# Antibody Fv substitutions against a DUF4253 domain-containing protein

The target was a DUF4253 domain-containing protein from Cyanophyceae.

Target sequence (residues cited without a prefix): MNYDEAILKIRELGTNGCNYDVSTDDVLAKLDEWSLKIKFEVLEVTQDSVTIHFQTLPKDTAKFAEEIYQFCPDTVDQHFGCFDEMIESFTEADEDIPEDVYQLIEGVDFSDENYGLILLERALKIDGHVQLWWD

Starting Fv (H: for heavy and L: for light, each chain numbered sequentially): VH: QVQLQQSGAELVRPGTSVKVSCKASGYVYPYEKMEWIKQRPGQGLEWIGVIIPMLTLMNYNEKFRVKATLTADKSSSTAYMQLSSLTSDDSAVYFCARGSFNYWGQGTLVTVSA VL: DIVMTQAAPSVPVTPGESVSISCRSSKSLVDRKGNTWLFWFLQRPGQSPQVLIYRVSNRRSGVPDRFSGSGSGTAFTLRISRVEAEDVGVYYCMQQLRSPLTFGSGTRLEIK

Folding the sequences together gives this model.
């Protein structure tokens, strides 16, 4: 959906992350801030999520990933920060790692407590998709 | 809204295999997890495993590592679970769930009968 | 595996009263960052399970505020105030700290 449609939908649904003190106005303000510097498309909106395809990224992608994490912690805490068990299970099964997974995880130290944030940054650079979801 | 539609009930014989499908409607987030859960009649819930469909990255409950195979078709937004070497213990309702368990399929009843 | 224990298999309740459902884990559910990975689900008769509470106390969008979660470490409680007829079903706790994800055996809420 285009930007204006997304804004209307967010207002209509009252999309928020109240469990993280993120109001509907906070969501709208963040999208407005991003729209000034970044090209993106909103793919889906629900009462507690916004799914985005970033068509361009800021120059400092590590800083951008950190900004996304601080705004929506579950991008890491429930997604990319949970990859270590999945990779360990895959390796223990002695299975070949898919190329898409390898591009994401190559050289990543999964003992680093910040590995999930590194994966979020890589995913942004690979395909630009993120789901902002607040339980 | 994301909705999950599972394939219909299955009546199958011991020693065969069955494949349950779970189709997502709407946009597919590339890194979203799809969970699979077993519920035997009148009993609680067991986690079978998880797949990230677009990456074909899986993690299994060791109890189900031989029994279940999780796959996905990226082009149709459909995840699959195959159960092999069926026995009466495999008779259950099987659910798919997505979005940190926010969205559940309607369940697929599998009945293994001699 | 982390064992989730719900000691009460059922709890009878009169509509309008309050009830508490207990859950214990065999290990602490707290991660290195201080998050506690305990979840509550409701399965109404003939329906799929639905999540009510994330990480101990956070209600899913759309869940009434008469549902509340509390607890720490290894002991957790789901409280339902002003119980209504549609609250009937089986309540499960679940941990998502470590694979395999494990559920409690369930506590059935019954109208007496």
């Amino acid at each position: 959906m285009n930007y204006d449609e997304a804004i209307l939908k967010i207002r209509e649904l009252g999309t928020n992350g109240c469990n993280y003190d993120v109001s509907t106005d906070d969501v709208l303000a963040k999208l407005d801030e991003w729209s000034l510097k970044i090209k993106f498309e909103v793919l889906e909106v629900t009462q507690d999520s916004v799914t985005i395809h970033f068509q361009t990224l800021p120059k400092d992608t590590a800083k951008f990933a950190e900004e996304i994490y601080q705004f929506c912690p579950d991008t890491v805490d429930q997604h990319f920060g949970c990859f270590d068990e999945m990779i360990e299970s895959f390796t223990e099964a002695d299975e070949d790692i898919p190329e898409d997974v390898y591009q994401l995880i190559e050289g990543v130290d999964f003992s680093d407590e910040n590995y999930g944030l590194i994966l979020l940054e890589r995913a942004l650079k690979i395909d630009g998709h993120v789901q902002l979801w607040w339980d | 809204q994301v909705q999950l539609q599972q394939s219909g009930a299955e009546l199958v014989r011991p020693g065969t295999s069955v494949k349950v499908s779970c189709k997502a409607s709407g946009y597919v987030y590339p890194y979203e997890k799809m969970e699979w859960i077993k519920q035997r009649p009148g009993q609680g819930l067991e986690w079978i495993g998880v797949i990230i469909p677009m990456l074909t990255l899986m993690n299994y409950n060791e109890k189900f590592r031989v029994k279940a195979t999780l796959t996905a078709d990226k082009s149709s937004s459909t995840a699959y679970m195959q159960l092999s070497s069926l026995t009466s213990d495999d008779s259950a309702v099987y659910f798919c769930a997505r979005g940190s368990f926010n969205y559940w399929g309607q369940g697929t009843l599998v009945t293994v009968s001699a | 595996d982390i064992v989730m224990t719900q000691a009460a298999p059922s709890v009878p309740v009169t509509p309008g009263e309050s009830v508490s459902i207990s859950c214990r884990s065999s290990k602490s559910l707290v991660d290195r960052k201080g998050n506690t990975w305990l979840f509550w689900f409701l399965q109404r008769p003939g329906q799929s399970p639905q999540v009510l509470i994330y990480r101990v106390s956070n209600r899913r969008s759309g869940v009434p505020d008469r549902f509340s979660g509390s607890g720490s470490g290894t002991a957790f409680t789901l409280r339902i105030s002003r119980v209504e007829a549609e609250d009937v079903g089986v309540y499960y706790c679940m941990q998502q700290l470590r694979s395999p994800l494990t559920f409690g055996s369930g506590t059935r809420l019954e109208i007496k």

All structures and binding outcomes here were computed, and none was measured.

## H:Leu55Pro and H:Ser100Asn

The H:Leu55Pro, H:Ser100Asn mutant was predicted to perform far worse than the starting design, which remained the incumbent. H:Leu55 had rested against Asp100, while H:Ser100 had hydrogen-bonded to Gln78 and contacted Trp133. Proline may have distorted CDR-H2, but the mutant could not be placed reliably, and neither substitution was tested alone.

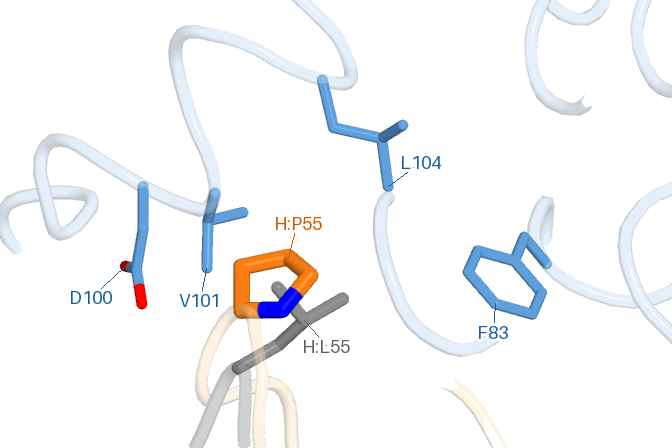
H:Leu55Pro near Asp100 and Val101, with the old side chain gray, the new one orange and target residues blue. The close-ups each come from a single predicted structure, whose polar contacts are dashed; the text follows the consensus of the predictions, so the two can differ.

## H:Tyr29Trp, H:Pro30Phe and H:Lys33Gly

Together, H:Tyr29Trp, H:Pro30Phe and H:Lys33Gly sharply reduced predicted binding. H:Tyr29 had lain along the target strand from His129 to Gln131, H:Pro30 had contacted His129, and H:Lys33 had hydrogen-bonded to the Gln78 backbone. No dependable complex emerged, so crowding of the strand by the larger rings was only one possible cause.

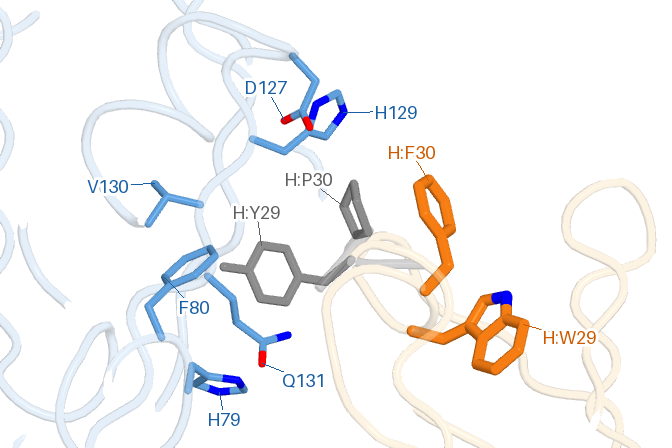
H:Tyr29Trp and H:Pro30Phe laid onto the earlier pose, near His129, Val130 and Gln131.

## H:Leu57Met, H:Ser100Met and L:Lys33His

With H:Leu57Met, H:Ser100Met and L:Lys33His, modelled binding held about steady, and the incumbent was kept. H:Met57 covered the same hydrophobic patch as leucine: Phe83, Met86, Ile87, Phe90 and Val101. H:Met100 stayed against Trp133 and exchanged the Gln78 hydrogen bond for packing. L:His33 lost the lysine's hydrogen bond to Tyr69 and salt bridge to Asp77. New packing, including that of L:Trp37 against Cys82, may have offset these losses.

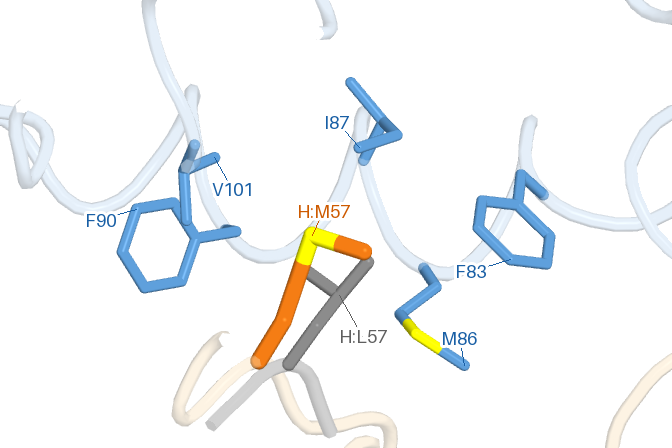
H:Leu57Met among Phe83, Met86, Ile87, Phe90 and Val101.

## H:Leu55Trp and H:Leu57Lys

Once H:Leu55Trp and H:Leu57Lys were introduced, binding was expected to fall far below the incumbent's. The mutant's placement was uncertain. Burying a lysine charge in the patch around Met86, Ile87 and Phe90 would probably be costly, although the added bulk beside Asp100 could also have contributed.

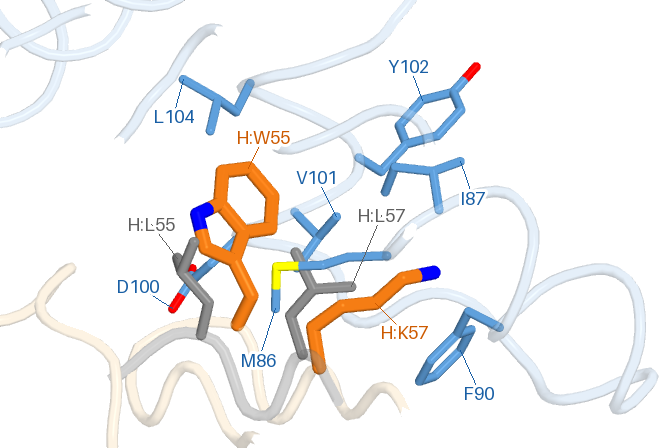
H:Leu55Trp and H:Leu57Lys overlaid on the earlier pose, with Met86, Ile87, Phe90 and Asp100.

## L:Lys33Val

With L:Lys33Val, predicted binding came out weaker than for the incumbent. The short, nonpolar valine could not replace the bonds to Tyr69 and Asp77 and only grazed Glu113. The salt bridge from L:Arg55 to Asp135 also disappeared. The lysine thus seemed useful, though its loss had been tolerated in the earlier histidine-containing mutant.

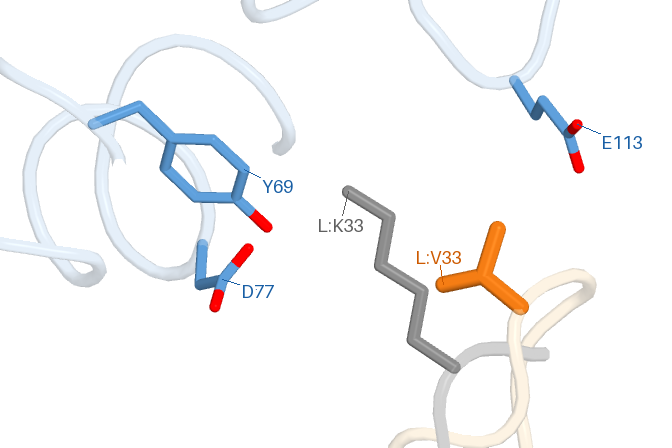
L:Lys33Val with Tyr69, Asp77 and Glu113.

## H:Ile52Trp

With H:Ile52Trp in place, the Fv was predicted to bind far less well. H:Ile52 had sat against the helical residues Phe83 and Met86. The indole may have been too large for that space, but there was no trustworthy binding mode to confirm this.

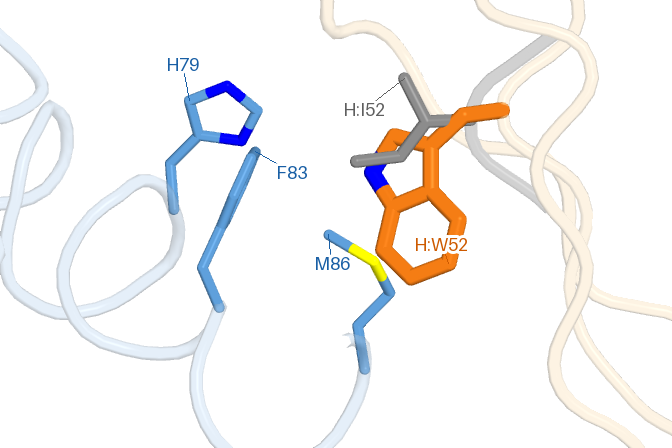
H:Ile52Trp beside His79, Phe83 and Met86.

## H:Tyr31Lys, H:Ile52His and H:Tyr103Asn

The mutant combining H:Tyr31Lys, H:Ile52His and H:Tyr103Asn performed far worse than the incumbent in the predictions. H:Tyr31 had fitted against Phe80, Ala123 and Asp127, hydrogen-bonding to the last. H:Ile52 had supplied nonpolar contact, whereas H:Tyr103 had only brushed Thr46. More polar side chains plausibly suited the hydrophobic surfaces poorly, but the geometry was unresolved and the effects could not be separated.

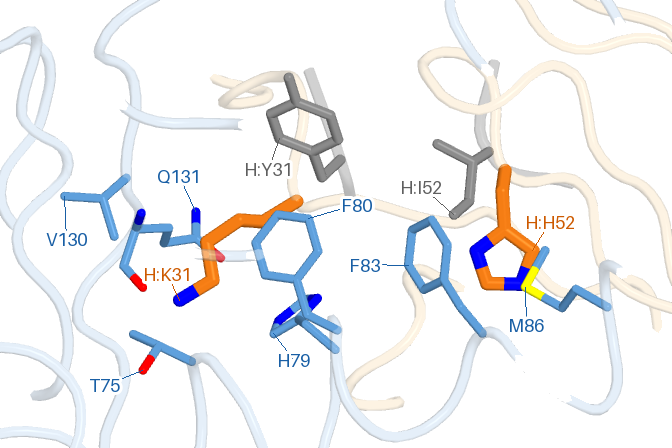
H:Tyr31Lys and H:Ile52His superimposed on the earlier pose, near His79, Phe80, Phe83 and Met86.

## H:Tyr29His

H:Tyr29His alone greatly reduced computed binding. No reliable arrangement with the target was found. The smaller, more polar ring presumably could not reproduce tyrosine's fit along His129, Val130 and Gln131.

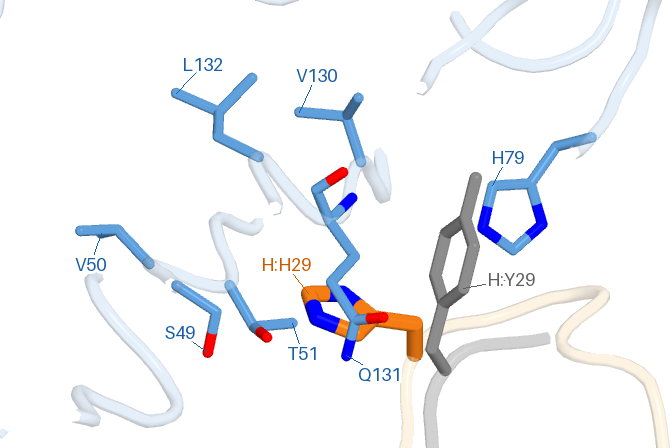
H:Tyr29His laid onto the earlier pose, with His79, Val130 and Gln131.

## H:Tyr31Phe

With H:Tyr31Phe, modelled binding deteriorated severely relative to the incumbent. The ring still met Phe80, Ala123 and Asp127, and a backbone hydrogen bond to His79 appeared, but the hydrogen bond to Asp127 was gone. Elsewhere, H:Leu57 parted from Phe83, and H:Ser100 and L:Lys33 lost their respective hydrogen bonds to Gln78 and Tyr69. The tyrosine hydroxyl therefore appeared to help seat the wider interface.

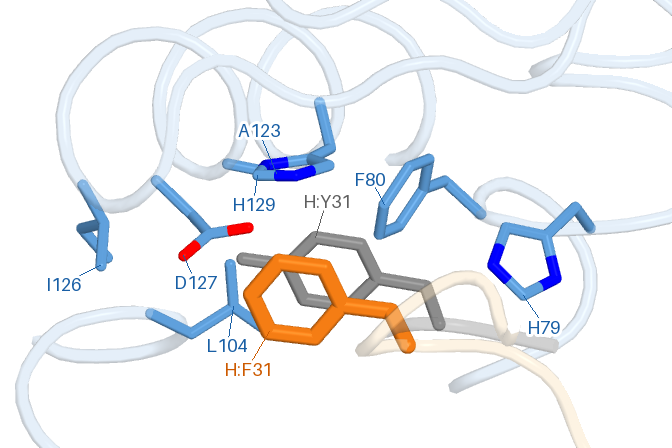
H:Tyr31Phe among His79, Phe80, Ala123 and Asp127.

## H:Gly99Lys

Once H:Gly99Lys was introduced, binding was expected to increase, and this mutant became the incumbent. Glycine in CDR-H3 had scarcely reached Trp133. Lysine lay against that ring, formed a salt bridge with Glu44 and hydrogen-bonded to Ser49, suggesting that its aliphatic stem and charged tip both suited this strand surface. H:Tyr31 gained contact with His79, and hydrogen bonds formed from H:Arg65 to Ser89 and from L:Tyr54 to the Asp135 backbone, although L:Arg55 lost its salt bridge to Asp135.

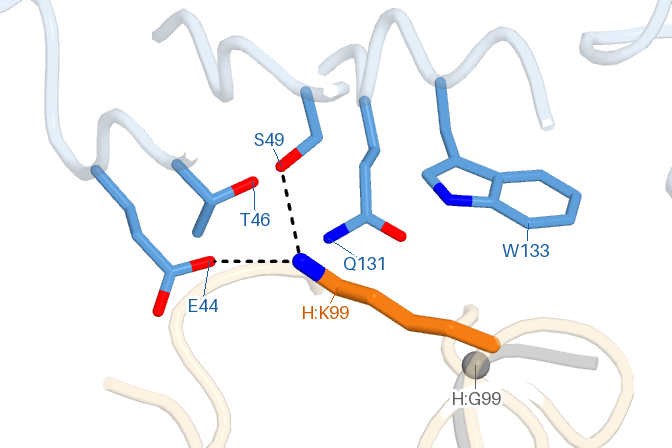
H:Gly99Lys with Glu44, Ser49 and Trp133.

## H:Ile52Leu

With H:Ile52Leu, computed binding came out weaker than for the new incumbent. Leucine still contacted Phe83 and Met86, so the local contacts did not explain the decline. Farther away, L:Tyr54 lost its interactions with Trp133 and the Asp135 backbone, and L:Asn58 left Asn19, perhaps because the altered branching shifted the Fv.

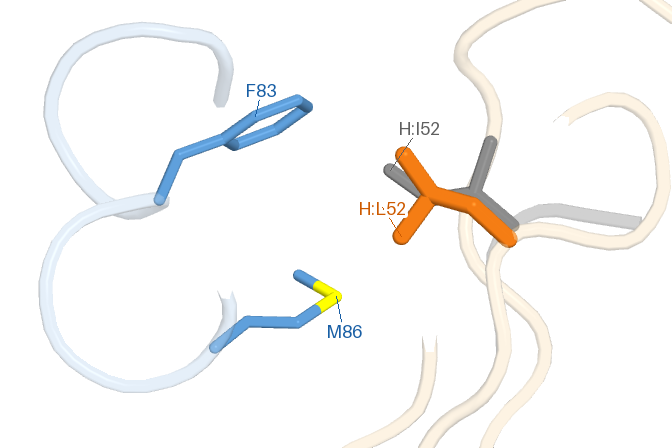
H:Ile52Leu beside Phe83 and Met86.

## H:Asn102Arg, L:Asn58Trp and L:Arg98Lys

With H:Asn102Arg, L:Asn58Trp and L:Arg98Lys in place, the Fv was predicted to bind better, and all three were carried forward. H:Arg102 traded asparagine's contact with Trp133 for salt bridges to Asp48 and Asp135. L:Trp58 extended the contact with Asn19 to Tyr20, and L:Lys98 formed a salt bridge with Glu85, which arginine had only skimmed. L:Tyr54 gained hydrogen bonds to Asn19 and Asp135 while losing its Trp133 contact and its bond to the Asp135 backbone. Charge pairing and broader aromatic packing may both have helped, but no substitution was isolated.

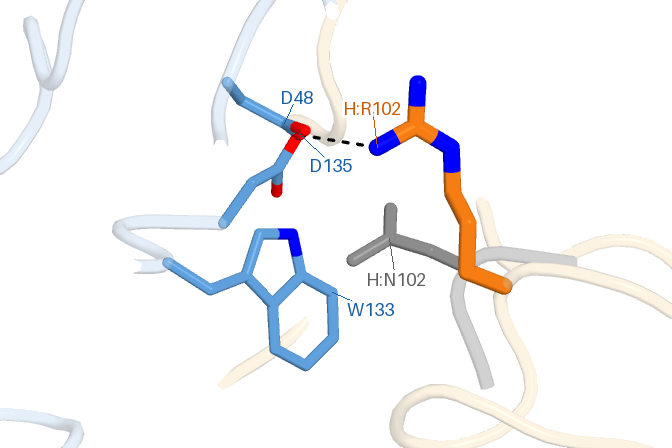
H:Asn102Arg with Asp48, Trp133 and Asp135.

## H:Lys33Leu and H:Met54Ser

The H:Lys33Leu, H:Met54Ser mutant was predicted to outperform the incumbent and replaced it. By this stage H:Lys33 made only glancing contact with Cys82, whereas leucine settled against Phe83. H:Ser54, like the methionine before it, had marginal contact with Asp100. Added hydrophobic packing was a plausible explanation, although the substitutions were only tested together.

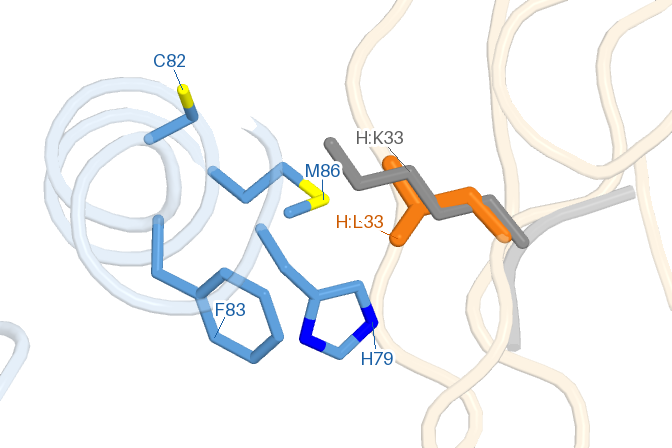
H:Lys33Leu near His79, Cys82, Phe83 and Met86.

## H:Tyr29Lys

H:Tyr29Lys reduced predicted binding and was not retained. Lysine kept the incumbent's contacts with His79 and Gln131 but lost His129 and Val130, suggesting that a flexible chain covered the strand less well than tyrosine. Packing against Asp127 passed from H:Tyr31 to H:Pro30, and the H:Lys99 hydrogen bond moved from Ser49 to Gln131.

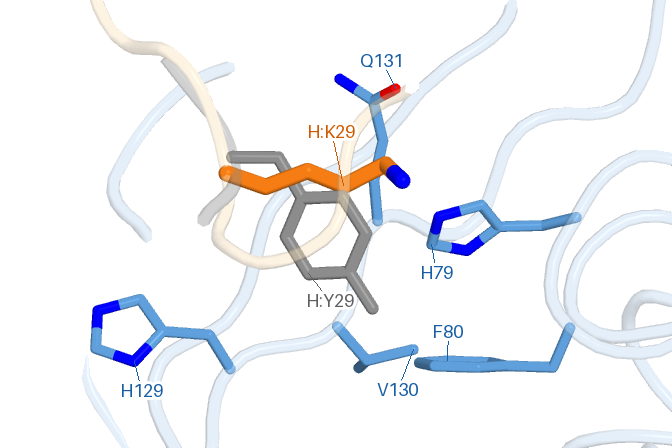
H:Tyr29Lys with His79, His129, Val130 and Gln131.

## H:Ser54His, H:Thr56Ile and H:Asn59Tyr

With H:Ser54His, H:Thr56Ile and H:Asn59Tyr, modelled binding stayed roughly level, leaving the incumbent in place. H:His54 remained at the fringe of Asp100, and H:Ile56 lost threonine's faint contact with Phe90. H:Tyr59 reached beyond Met86 to Glu85 and Ser89, and L:Ser99 gained a hydrogen bond to Glu85. The contacts did not explain why these additions brought no net gain.

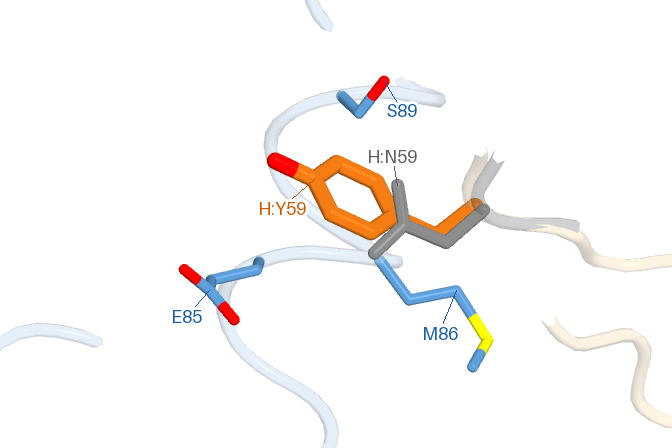
H:Asn59Tyr beside Glu85, Met86 and Ser89.

## Final design

The best design carried H:Lys33Leu, H:Met54Ser, H:Gly99Lys, H:Asn102Arg, L:Asn58Trp and L:Arg98Lys. It was predicted to bind far better than the starting Fv, with a confidently modelled interface.

Final sequence: VH: QVQLQQSGAELVRPGTSVKVSCKASGYVYPYELMEWIKQRPGQGLEWIGVIIPSLTLMNYNEKFRVKATLTADKSSSTAYMQLSSLTSDDSAVYFCARKSFRYWGQGTLVTVSA VL: DIVMTQAAPSVPVTPGESVSISCRSSKSLVDRKGNTWLFWFLQRPGQSPQVLIYRVSWRRSGVPDRFSGSGSGTAFTLRISRVEAEDVGVYYCMQQLKSPLTFGSGTRLEIK

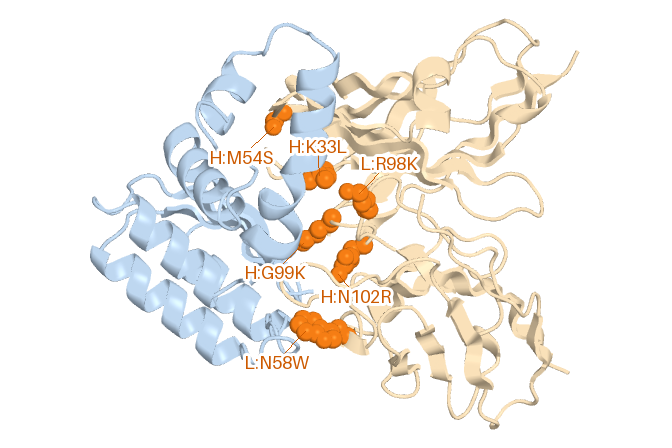
The final complex, with the target pale blue, the Fv pale orange and side chains that differ from the start as orange spheres.

## What the predictions favored

The predictions favored tyrosines in CDR-H1, with H:Tyr29 along the His129 to Gln131 strand and H:Tyr31 hydrogen-bonded to Asp127. The helical patch from Phe83 to Phe90 suited medium-sized hydrophobic residues: H:Leu33, H:Ile52 and H:Leu57, where methionine was also tolerated in combination.

Long, positively charged side chains suited Trp133 and its acidic surroundings, most clearly H:Lys99, the only substitution to improve predicted binding alone. In the final model H:Lys99 and H:Arg102 both contacted Trp133 and made hydrogen bonds, but their earlier salt bridges were absent, so reach may have mattered as much as charge. The light chain paired L:Lys33 with Asp77 and L:Arg55 with Asp74, while the aromatic L:Tyr54 engaged Asn19 and Asp135, and L:Trp58 covered Asn19 and Tyr20.

The predictions argued against replacing H:Tyr29, H:Tyr31 or H:Ile52, even conservatively, and against exchanging L:Lys33 for valine. On the weaker evidence of combined substitutions, they also disfavored proline or tryptophan in place of H:Leu55 and a positive charge in place of H:Leu57.